Reading a minibinder's interface with a SnoaL-like protein

The binder covers a mixed surface on a bacterial SnoaL-like domain-containing protein. A helix there presents both charged and hydrophobic side chains, and nearby strands and loops offer backbone groups, acidic residues and more hydrophobic surface.

Target sequence: MQTNKDILIRANEAVAAGRYEEFLSYCDDDSVWTFVGDEVLEGKVAIRSYMEKTYIEPPIFDVEQLVGEGDYVTAVGKITLTDAHKKSTVYDYCDIWRVKEGKLFTLKAFVIENK

Starting minibinder, 94 residues long: SLAELLASGGVSALDLLEALGESEEIFRELVKAALARTRDLIADLSPEERAEALYERVRKMARNAYVYTGDEELARRFEAEALEIAEEFIEENQ

Here is the predicted structure of the unmutated complex.
């Protein structure tokens, strides 16, 4: 059947394809995203607003590992983001997702630019 | 739906994995749609940079396909077929 890893894979691929409302359909209404060292987003409205501001183009994921245990799925790899000036920056990322009742509930994200 | 994917070019690696298992013709059309969308988003790059970006897009999707499935043979087939299509796409869109 569908695993917590499968839920995350489907959601991330929706984001990568630019299908953001499909992505949000995988998220709990009360989802909380914590960007360590940066900001906390509470609820779908905040998350949608963040995605609209930040994802000038769909992010490009280069997924290196997916690790699932219990309610948690961790994705590790590289993410490429493009700014308003068409400049792309590659970050290393580690996304720790908690899944609740088949929905993406919390994200704790470490997103670090290689210097 | 297939029609929506072809029209938008919002094609995921999962869409391509499903197509690869069902129809090489559909796989080819979806890869072209995805590459067309990528090309439109990077129109300001030099021709050499655009071609490399299109190839790299395919390689990333194939690596993701491997991570998602754990199937090296499937991922290798995915990459080989998609790279061939990308080469044709680049030549046709000079």
């Amino acid at each position: 059947m569908q695993t917590n890893k499968d839920i995350l894979i489907r959601a991330n691929e929706a984001v990568a394809a630019g299908r953001y409302e499909e992505f949000l359909s995988y998220c709990d209404d009360d989802s909380v995203w914590t960007f360590v060292g940066d900001e906390v987003l509470e609820g779908k409205v905040a998350i949608r607003s963040y995605m609209e501001k930040t994802y000038i183009e769909p992010p490009i994921f280069d997924v290196e590992q997916l690790v699932g245990e219990g309610d948690y799925v961790t994705a590790v790899g590289k993410i490429t983001l493009t700014d308003a000036h068409k400049k792309s920056t590659v970050y290393d990322y580690c996304d720790i997702w908690r899944v609740k009742e088949g929905k993406l509930f919390t994200l704790k994200a470490f997103v670090i630019e290689n210097k | 739906s297939l029609a929506e994917l072809l029209a938008s070019g919002g094609v995921s690696a999962l869409d391509l994995l499903e197509a690869l298992g069902e129809s090489e013709e559909i796989f080819r059309e979806l890869v072209k749609a995805a590459l067309a969308r990528t090309r439109d988003l990077i129109a300001d790059l030099s021709p050499e940079e655009r071609a490399e970006a299109l190839y790299e897009r395919v390689r990333k999707m194939a690596r993701n396909a491997y991570v998602y499935t754990g199937d090296e043979e499937l991922a290798r087939r995915f990459e080989a077929e998609a790279l061939e299509i990308a080469e044709e796409f680049i030549e046709e869109n000079q």

All structures and binding outcomes here are computer predictions, and none has been measured. Each round makes one swap in the incumbent, the best binder design so far, and compares the variant with it.

Problem 1. If S12A is made in the loop before the binder's second helix, would you expect a stronger or weaker binder?

Solution. Far weaker, the prediction says. Ser12 rests against the target's Glu13, and with alanine the binder cannot be placed reliably. A serine just ahead of a helix often caps it, so losing the hydroxyl may unsettle this segment. The starting design remains the incumbent.

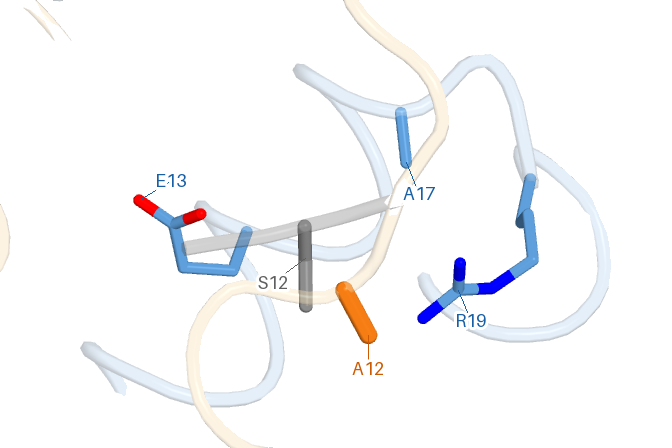
S12A is laid onto the earlier pose, with the old side chain gray, the new one orange, and target Glu13, Ala17 and Arg19 blue. Only one of the repeated predictions is pictured each time, with dashes for its possible hydrogen bonds; the text follows the consensus of the predictions, so the two can differ.

Problem 2. What does Y68E, in the binder's fourth helix, do to predicted affinity?

Solution. It reduces it greatly. Tyr68 lies against the target's Ile9, Glu13 and Leu66 and hydrogen bonds to Glu13. The variant has no dependable pose, plausibly because glutamate removes the ring and brings a negative charge near another.

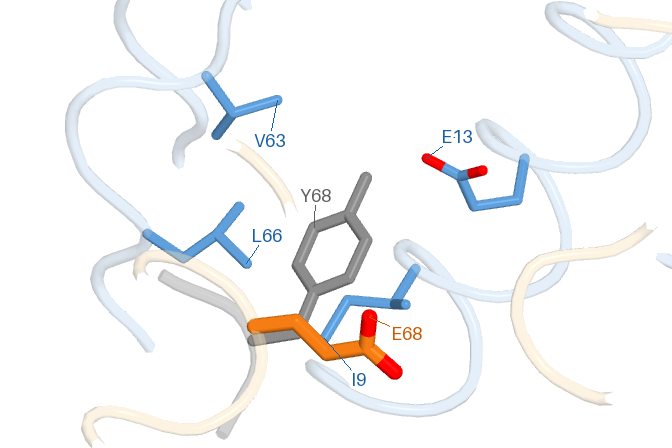
Y68E is laid onto the earlier pose beside target Ile9, Glu13, Val63 and Leu66.

Problem 3. Would the Y68N variant be expected to bind less well than the incumbent?

Solution. Yes, far less well. Asparagine is neutral and can hydrogen bond, yet no clear binding arrangement emerges. Charge repulsion therefore cannot be the whole story, and the tyrosine's reach and broad face probably matter.

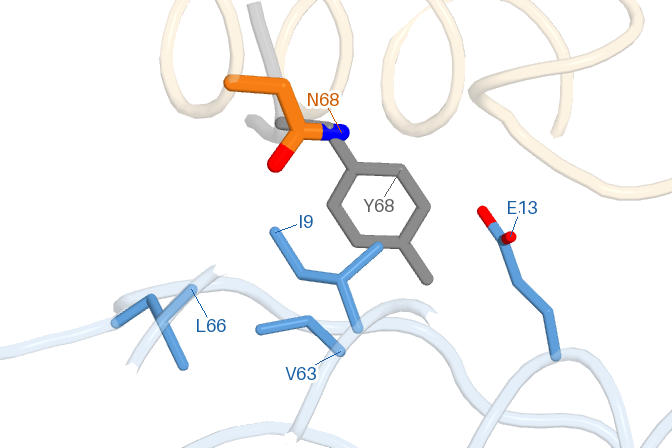
Y68N is shown with target Ile9, Glu13, Val63 and Leu66.

Problem 4. Is predicted binding preserved, improved or reduced following L14Y, in the binder's second helix?

Solution. Preserved. Leu14 touches the target's Ile9, Arg10 and Glu13, while tyrosine gives up Ile9 and adds a hydrogen bond to Arg10. Among other changes, binder Arg37 gains a salt bridge to target Glu57, and contacts with target Leu66 disappear. Gains and losses appear to cancel, and Leu14 stays.

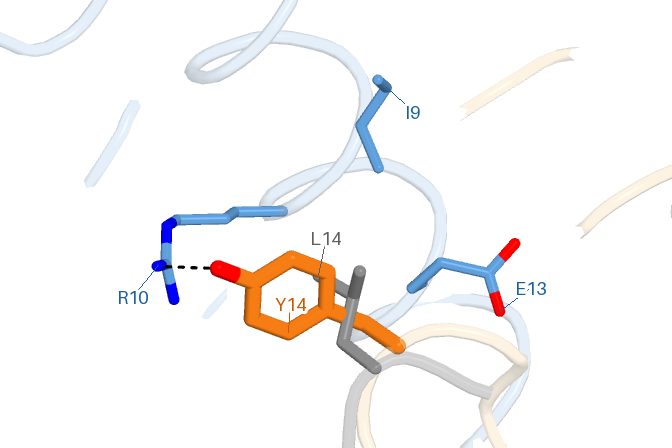
L14Y is shown with target Ile9, Arg10 and Glu13.

Problem 5. If L41Q is made in the binder's third helix, would you predict a stronger or weaker binder?

Solution. Neither, as the two are comparable. Leucine and glutamine both lean on the target's Glu57, which suggests that this contact does not need a hydrophobic side chain. The incumbent keeps Leu41.

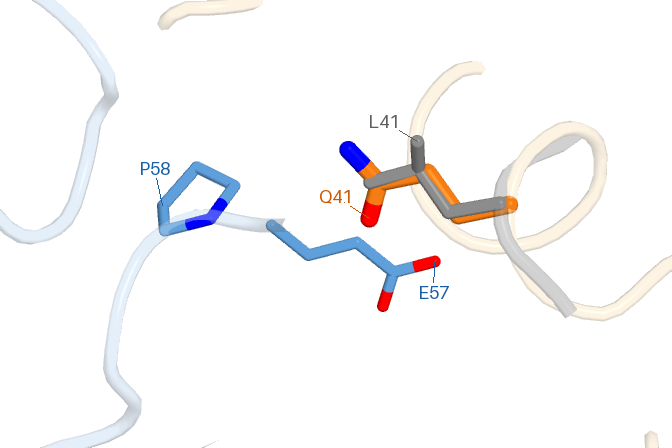
L41Q is shown with target Glu57 and Pro58.

Problem 6. What does Y68K do to modelled affinity?

Solution. It lowers it sharply. Lysine could in principle pair with the target's Glu13, but the variant finds no convincing placement. A flexible, charged chain seems a poor substitute for a ring lying against target Ile9 and Leu66.

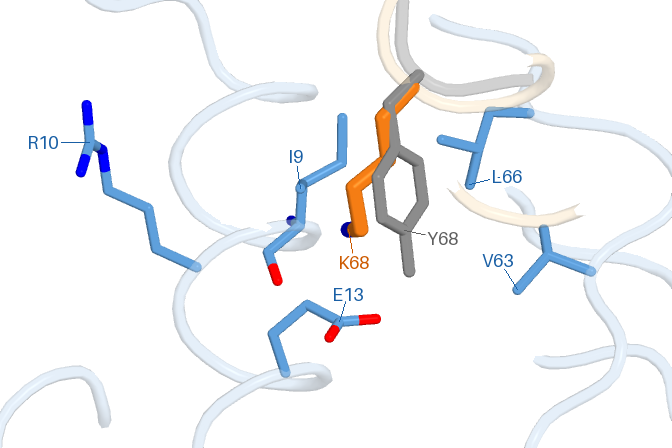
Y68K is laid onto the earlier pose beside target Ile9, Arg10, Glu13, Val63 and Leu66.

Problem 7. Would N64Y, in the binder's fourth helix, be predicted to bind less well than the incumbent?

Solution. Yes, by a wide margin. Asn64 hydrogen bonds to the backbone of the target's Phe61 and Val63 and nestles against Val63. With tyrosine the pose is uncertain, perhaps because the ring is too bulky so near the strand.

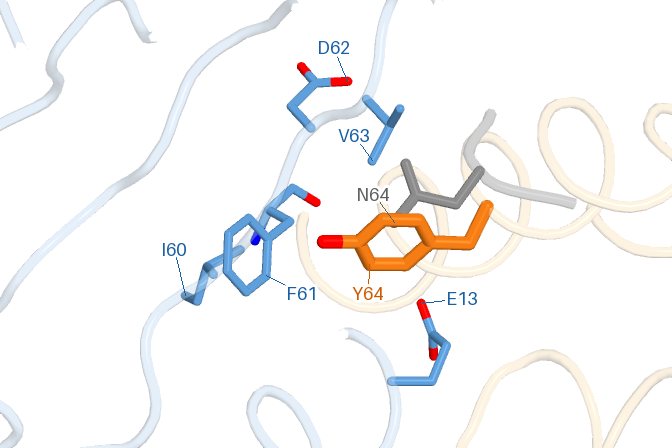
N64Y is laid onto the earlier pose beside target Glu13 and Ile60 through Val63.

Problem 8. Is computed binding preserved, improved or reduced following A13V, at the start of the binder's second helix?

Solution. Improved. Ala13 hydrogen bonds through its backbone to the target's Glu13. Valine keeps that bond and also presses against the glutamate, so its extra hydrophobic bulk may give a closer fit. The A13V variant becomes the incumbent.

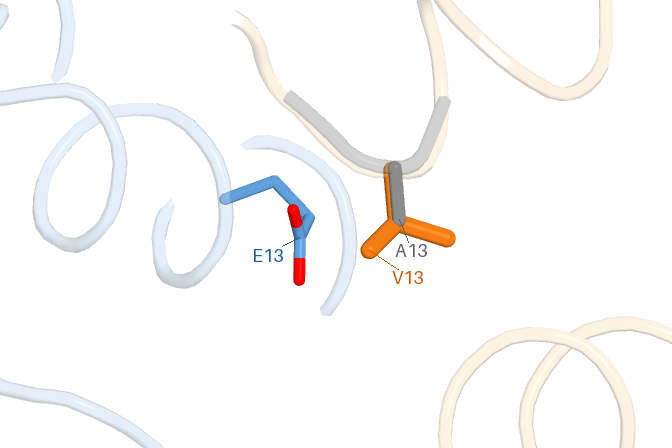
A13V is shown with target Glu13.

Problem 9. If N64K is made in this new incumbent, would you expect a stronger or weaker binder?

Solution. Weaker, as modelled. Lysine loses the asparagine's hydrogen bonds to the target strand and finds no lasting partner. The binder shifts, its Val13 leaving target Glu13 while its Asp15 pairs with target Arg10. Again, a long side chain seems not to fit.

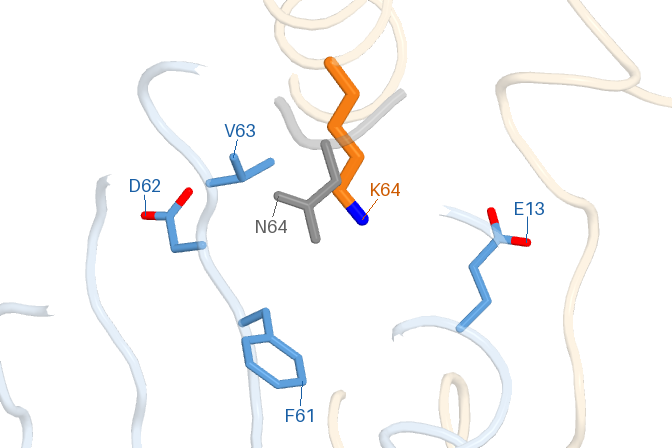
N64K is shown with target Glu13, Phe61, Asp62 and Val63.

Problem 10. What does Y68S do to predicted affinity?

Solution. It reduces it greatly. In this incumbent, Tyr68 touches the target's Ile9, Glu13 and Val63 and hydrogen bonds to Glu13. Serine makes only a backbone hydrogen bond to target Lys5, in a displaced pose. A hydroxyl without the ring appears insufficient.

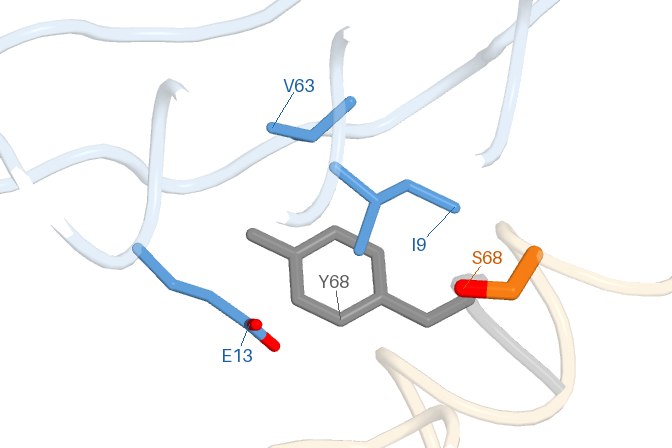
Y68S is shown with target Ile9, Glu13 and Val63.

Problem 11. With Val13 now in the binder, would N64Y be expected to bind less well than the incumbent?

Solution. Yes, less well. Tyrosine keeps hydrogen bonds to the backbone of target Phe61 and Val63, but loses the snug contact with Val63. The binder moves, and its Val13 parts from target Glu13. Making room for the ring apparently costs contacts elsewhere.

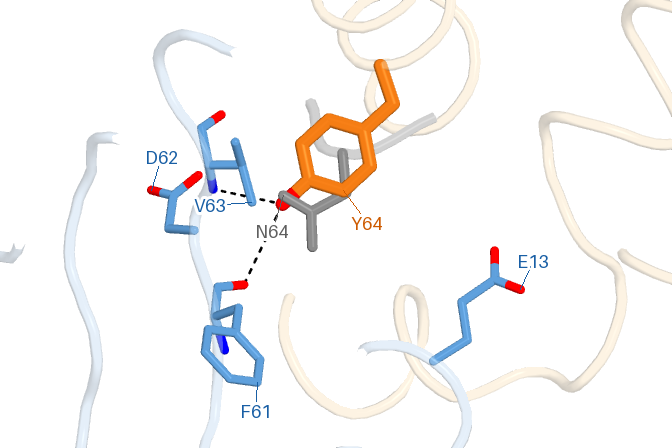
N64Y is shown with target Glu13, Phe61, Asp62 and Val63.

Problem 12. Is predicted binding preserved, improved or reduced when L14Y is added to A13V?

Solution. Preserved. Tyrosine covers the target's Ile9, Arg10 and Glu13 as leucine does, and adds a backbone hydrogen bond to Glu13. Other contacts are traded: binder Arg37 gains target Glu57, for example, while binder Leu41 loses it. The site seems to accept either large, uncharged side chain, and Leu14 stays.

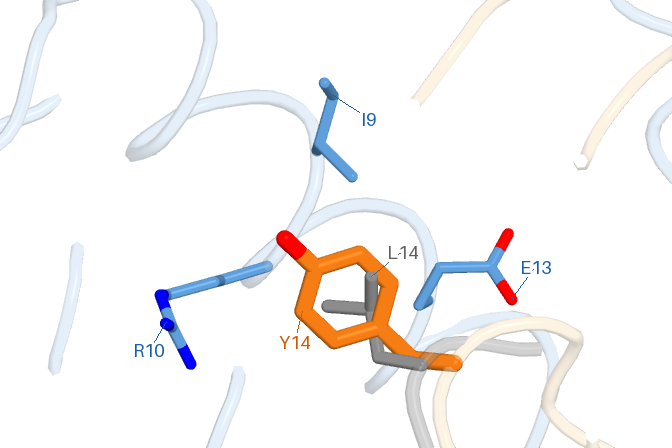
L14Y is shown with target Ile9, Arg10 and Glu13.

Problem 13. If Y68R is made, would you predict a stronger or weaker binder?

Solution. Much weaker. Arginine has length, a flat end and a charge opposite to the target's Glu13, yet it yields no trustworthy pose. It probably cannot supply the hydrophobic face that tyrosine offers target Ile9 and Val63.

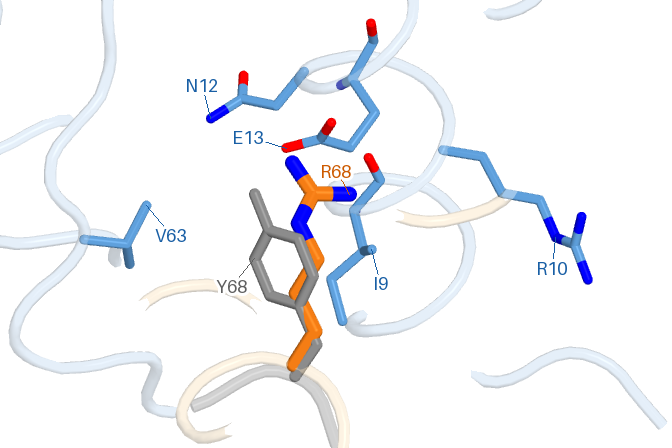
Y68R is laid onto the earlier pose beside target Ile9, Arg10, Asn12, Glu13 and Val63.

Problem 14. What does L14K do to computed affinity?

Solution. It cuts it severely, and the binder has no settled position. Although the target's Arg10 and Glu13 have charged tips, their stems are hydrocarbon. Together with target Ile9, they likely form a patch better suited to leucine than to lysine.

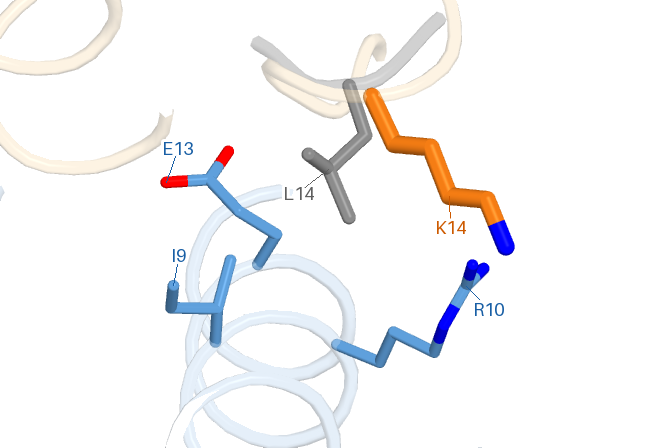
L14K is laid onto the earlier pose beside target Ile9, Arg10 and Glu13.

Problem 15. Would the V13I variant be expected to bind less well than the incumbent?

Solution. No, about as well. Isoleucine keeps the backbone hydrogen bond to target Glu13 but loses valine's side-chain contact. The pose shifts, with binder Asp15 exchanging target Arg19 for Arg10 and binder Ser12 hydrogen bonding to target Glu13. These new contacts may compensate. Val13 is retained.

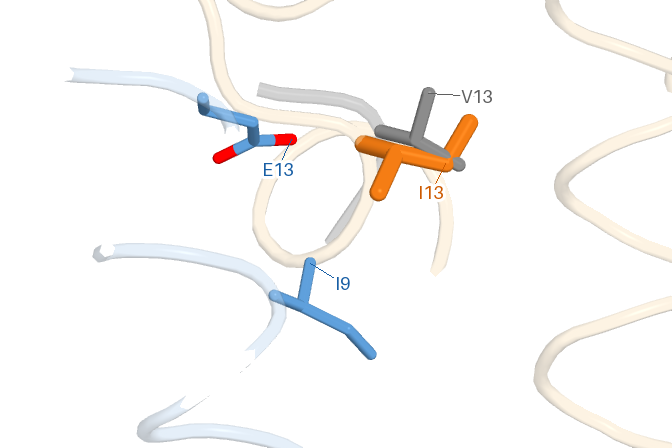
V13I is shown with target Ile9 and Glu13, the old binder laid onto the new pose.

Problem 16. Is modelled binding preserved, improved or reduced following L14E?

Solution. Greatly reduced. Glutamate might have paired with the target's Arg10, but no reliable complex emerges. Since both charges fare badly here, leucine's nonpolar contact with the target helix is probably what counts.

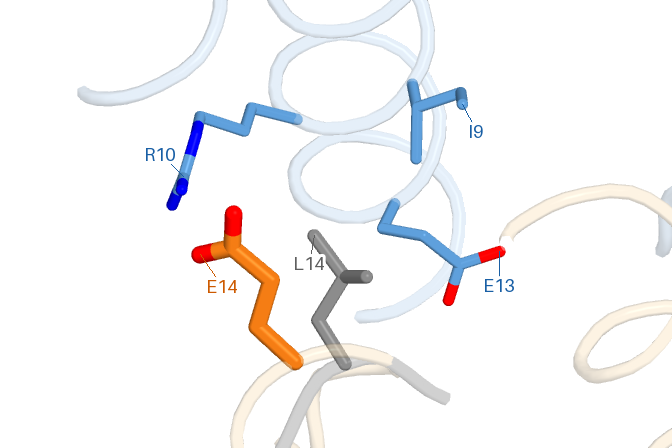
L14E is laid onto the earlier pose beside target Ile9, Arg10 and Glu13.

Problem 17. If L14M is made, would you expect a stronger or weaker binder?

Solution. Weaker, in the prediction. Methionine still meets the target's Ile9 and Glu13 but misses Arg10, which leucine and tyrosine both reach. Shape thus seems to matter as well as hydrophobicity.

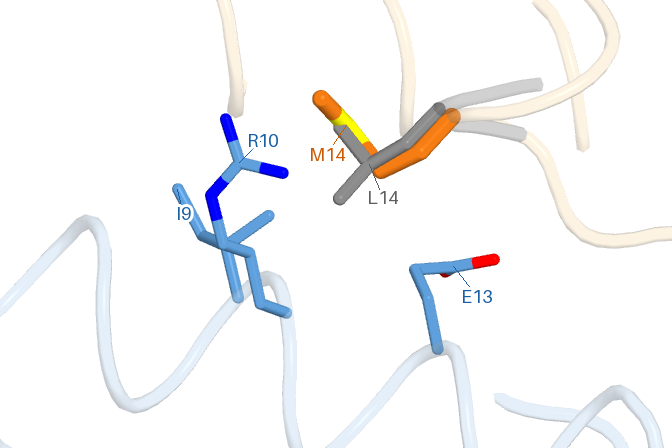
L14M is shown with target Ile9, Arg10 and Glu13.

Problem 18. What does N64S do to predicted affinity?

Solution. It raises it greatly. Of the asparagine's contacts, serine keeps only a hydrogen bond to the backbone of target Val63, and the gains lie elsewhere. Binder Ser8 meets target Gly18, binder Val11 bonds backbone to backbone with target Ala16, and binder Arg37 forms a salt bridge with target Glu57 as binder Leu41 leaves it. A smaller residue may let the whole binder settle better, which would fit the setbacks with lysine and tyrosine. This variant becomes the incumbent.

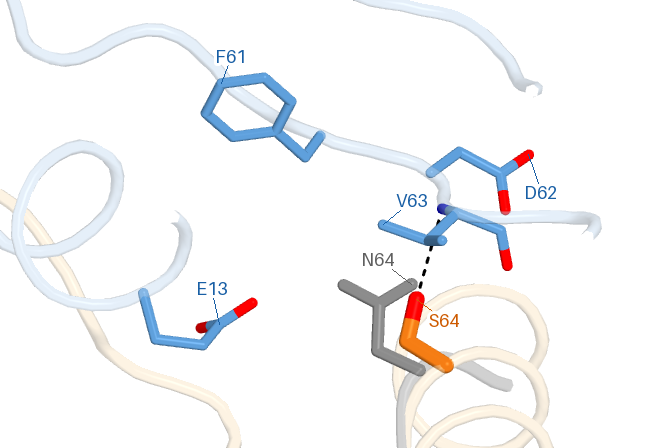
N64S is shown with target Glu13, Phe61, Asp62 and Val63.

The best design overall is A13V/N64S. It is predicted to bind far better than the start, and its interface is modelled with confidence.

Final sequence: SLAELLASGGVSVLDLLEALGESEEIFRELVKAALARTRDLIADLSPEERAEALYERVRKMARSAYVYTGDEELARRFEAEALEIAEEFIEENQ

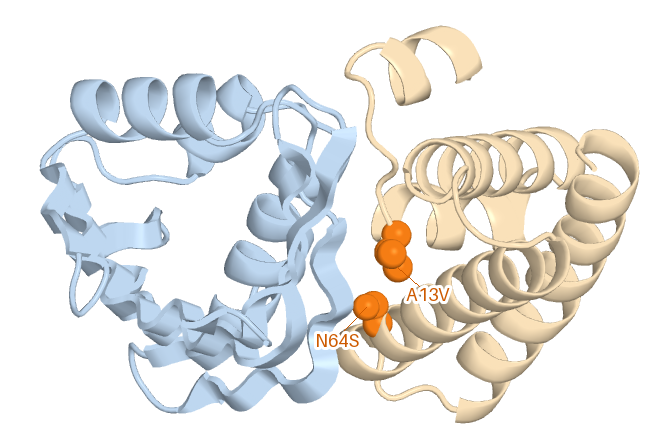
The final complex has the target in pale blue and the binder in pale orange, with the A13V/N64S side chains as orange spheres.

Against this target, the predictions favor large, uncharged side chains over the helix bearing Ile9, Arg10 and Glu13. Binder Tyr68 spans that helix and the strand at target Val63, and in the final design it hydrogen bonds to target Asn12 and Glu13. Every charged or small polar replacement tried there fares far worse, though other aromatics are untested. Binder position 14 suits leucine or tyrosine, with methionine poorer and either charge much poorer.

Next to it, the predictions favor valine or isoleucine at binder position 13 and serine over alanine at 12. Facing the target strand, binder position 64 does best with a small serine that can hydrogen bond to the backbone, and long or bulky residues are best avoided. Binder position 41 accepts leucine or glutamine. Around this core, the final model pairs binder Asp15 with target Arg19, binder Arg37 with target Glu57, and binder Arg63 with target Asp62 and Glu64, although no swap directly tests what those salt bridges contribute.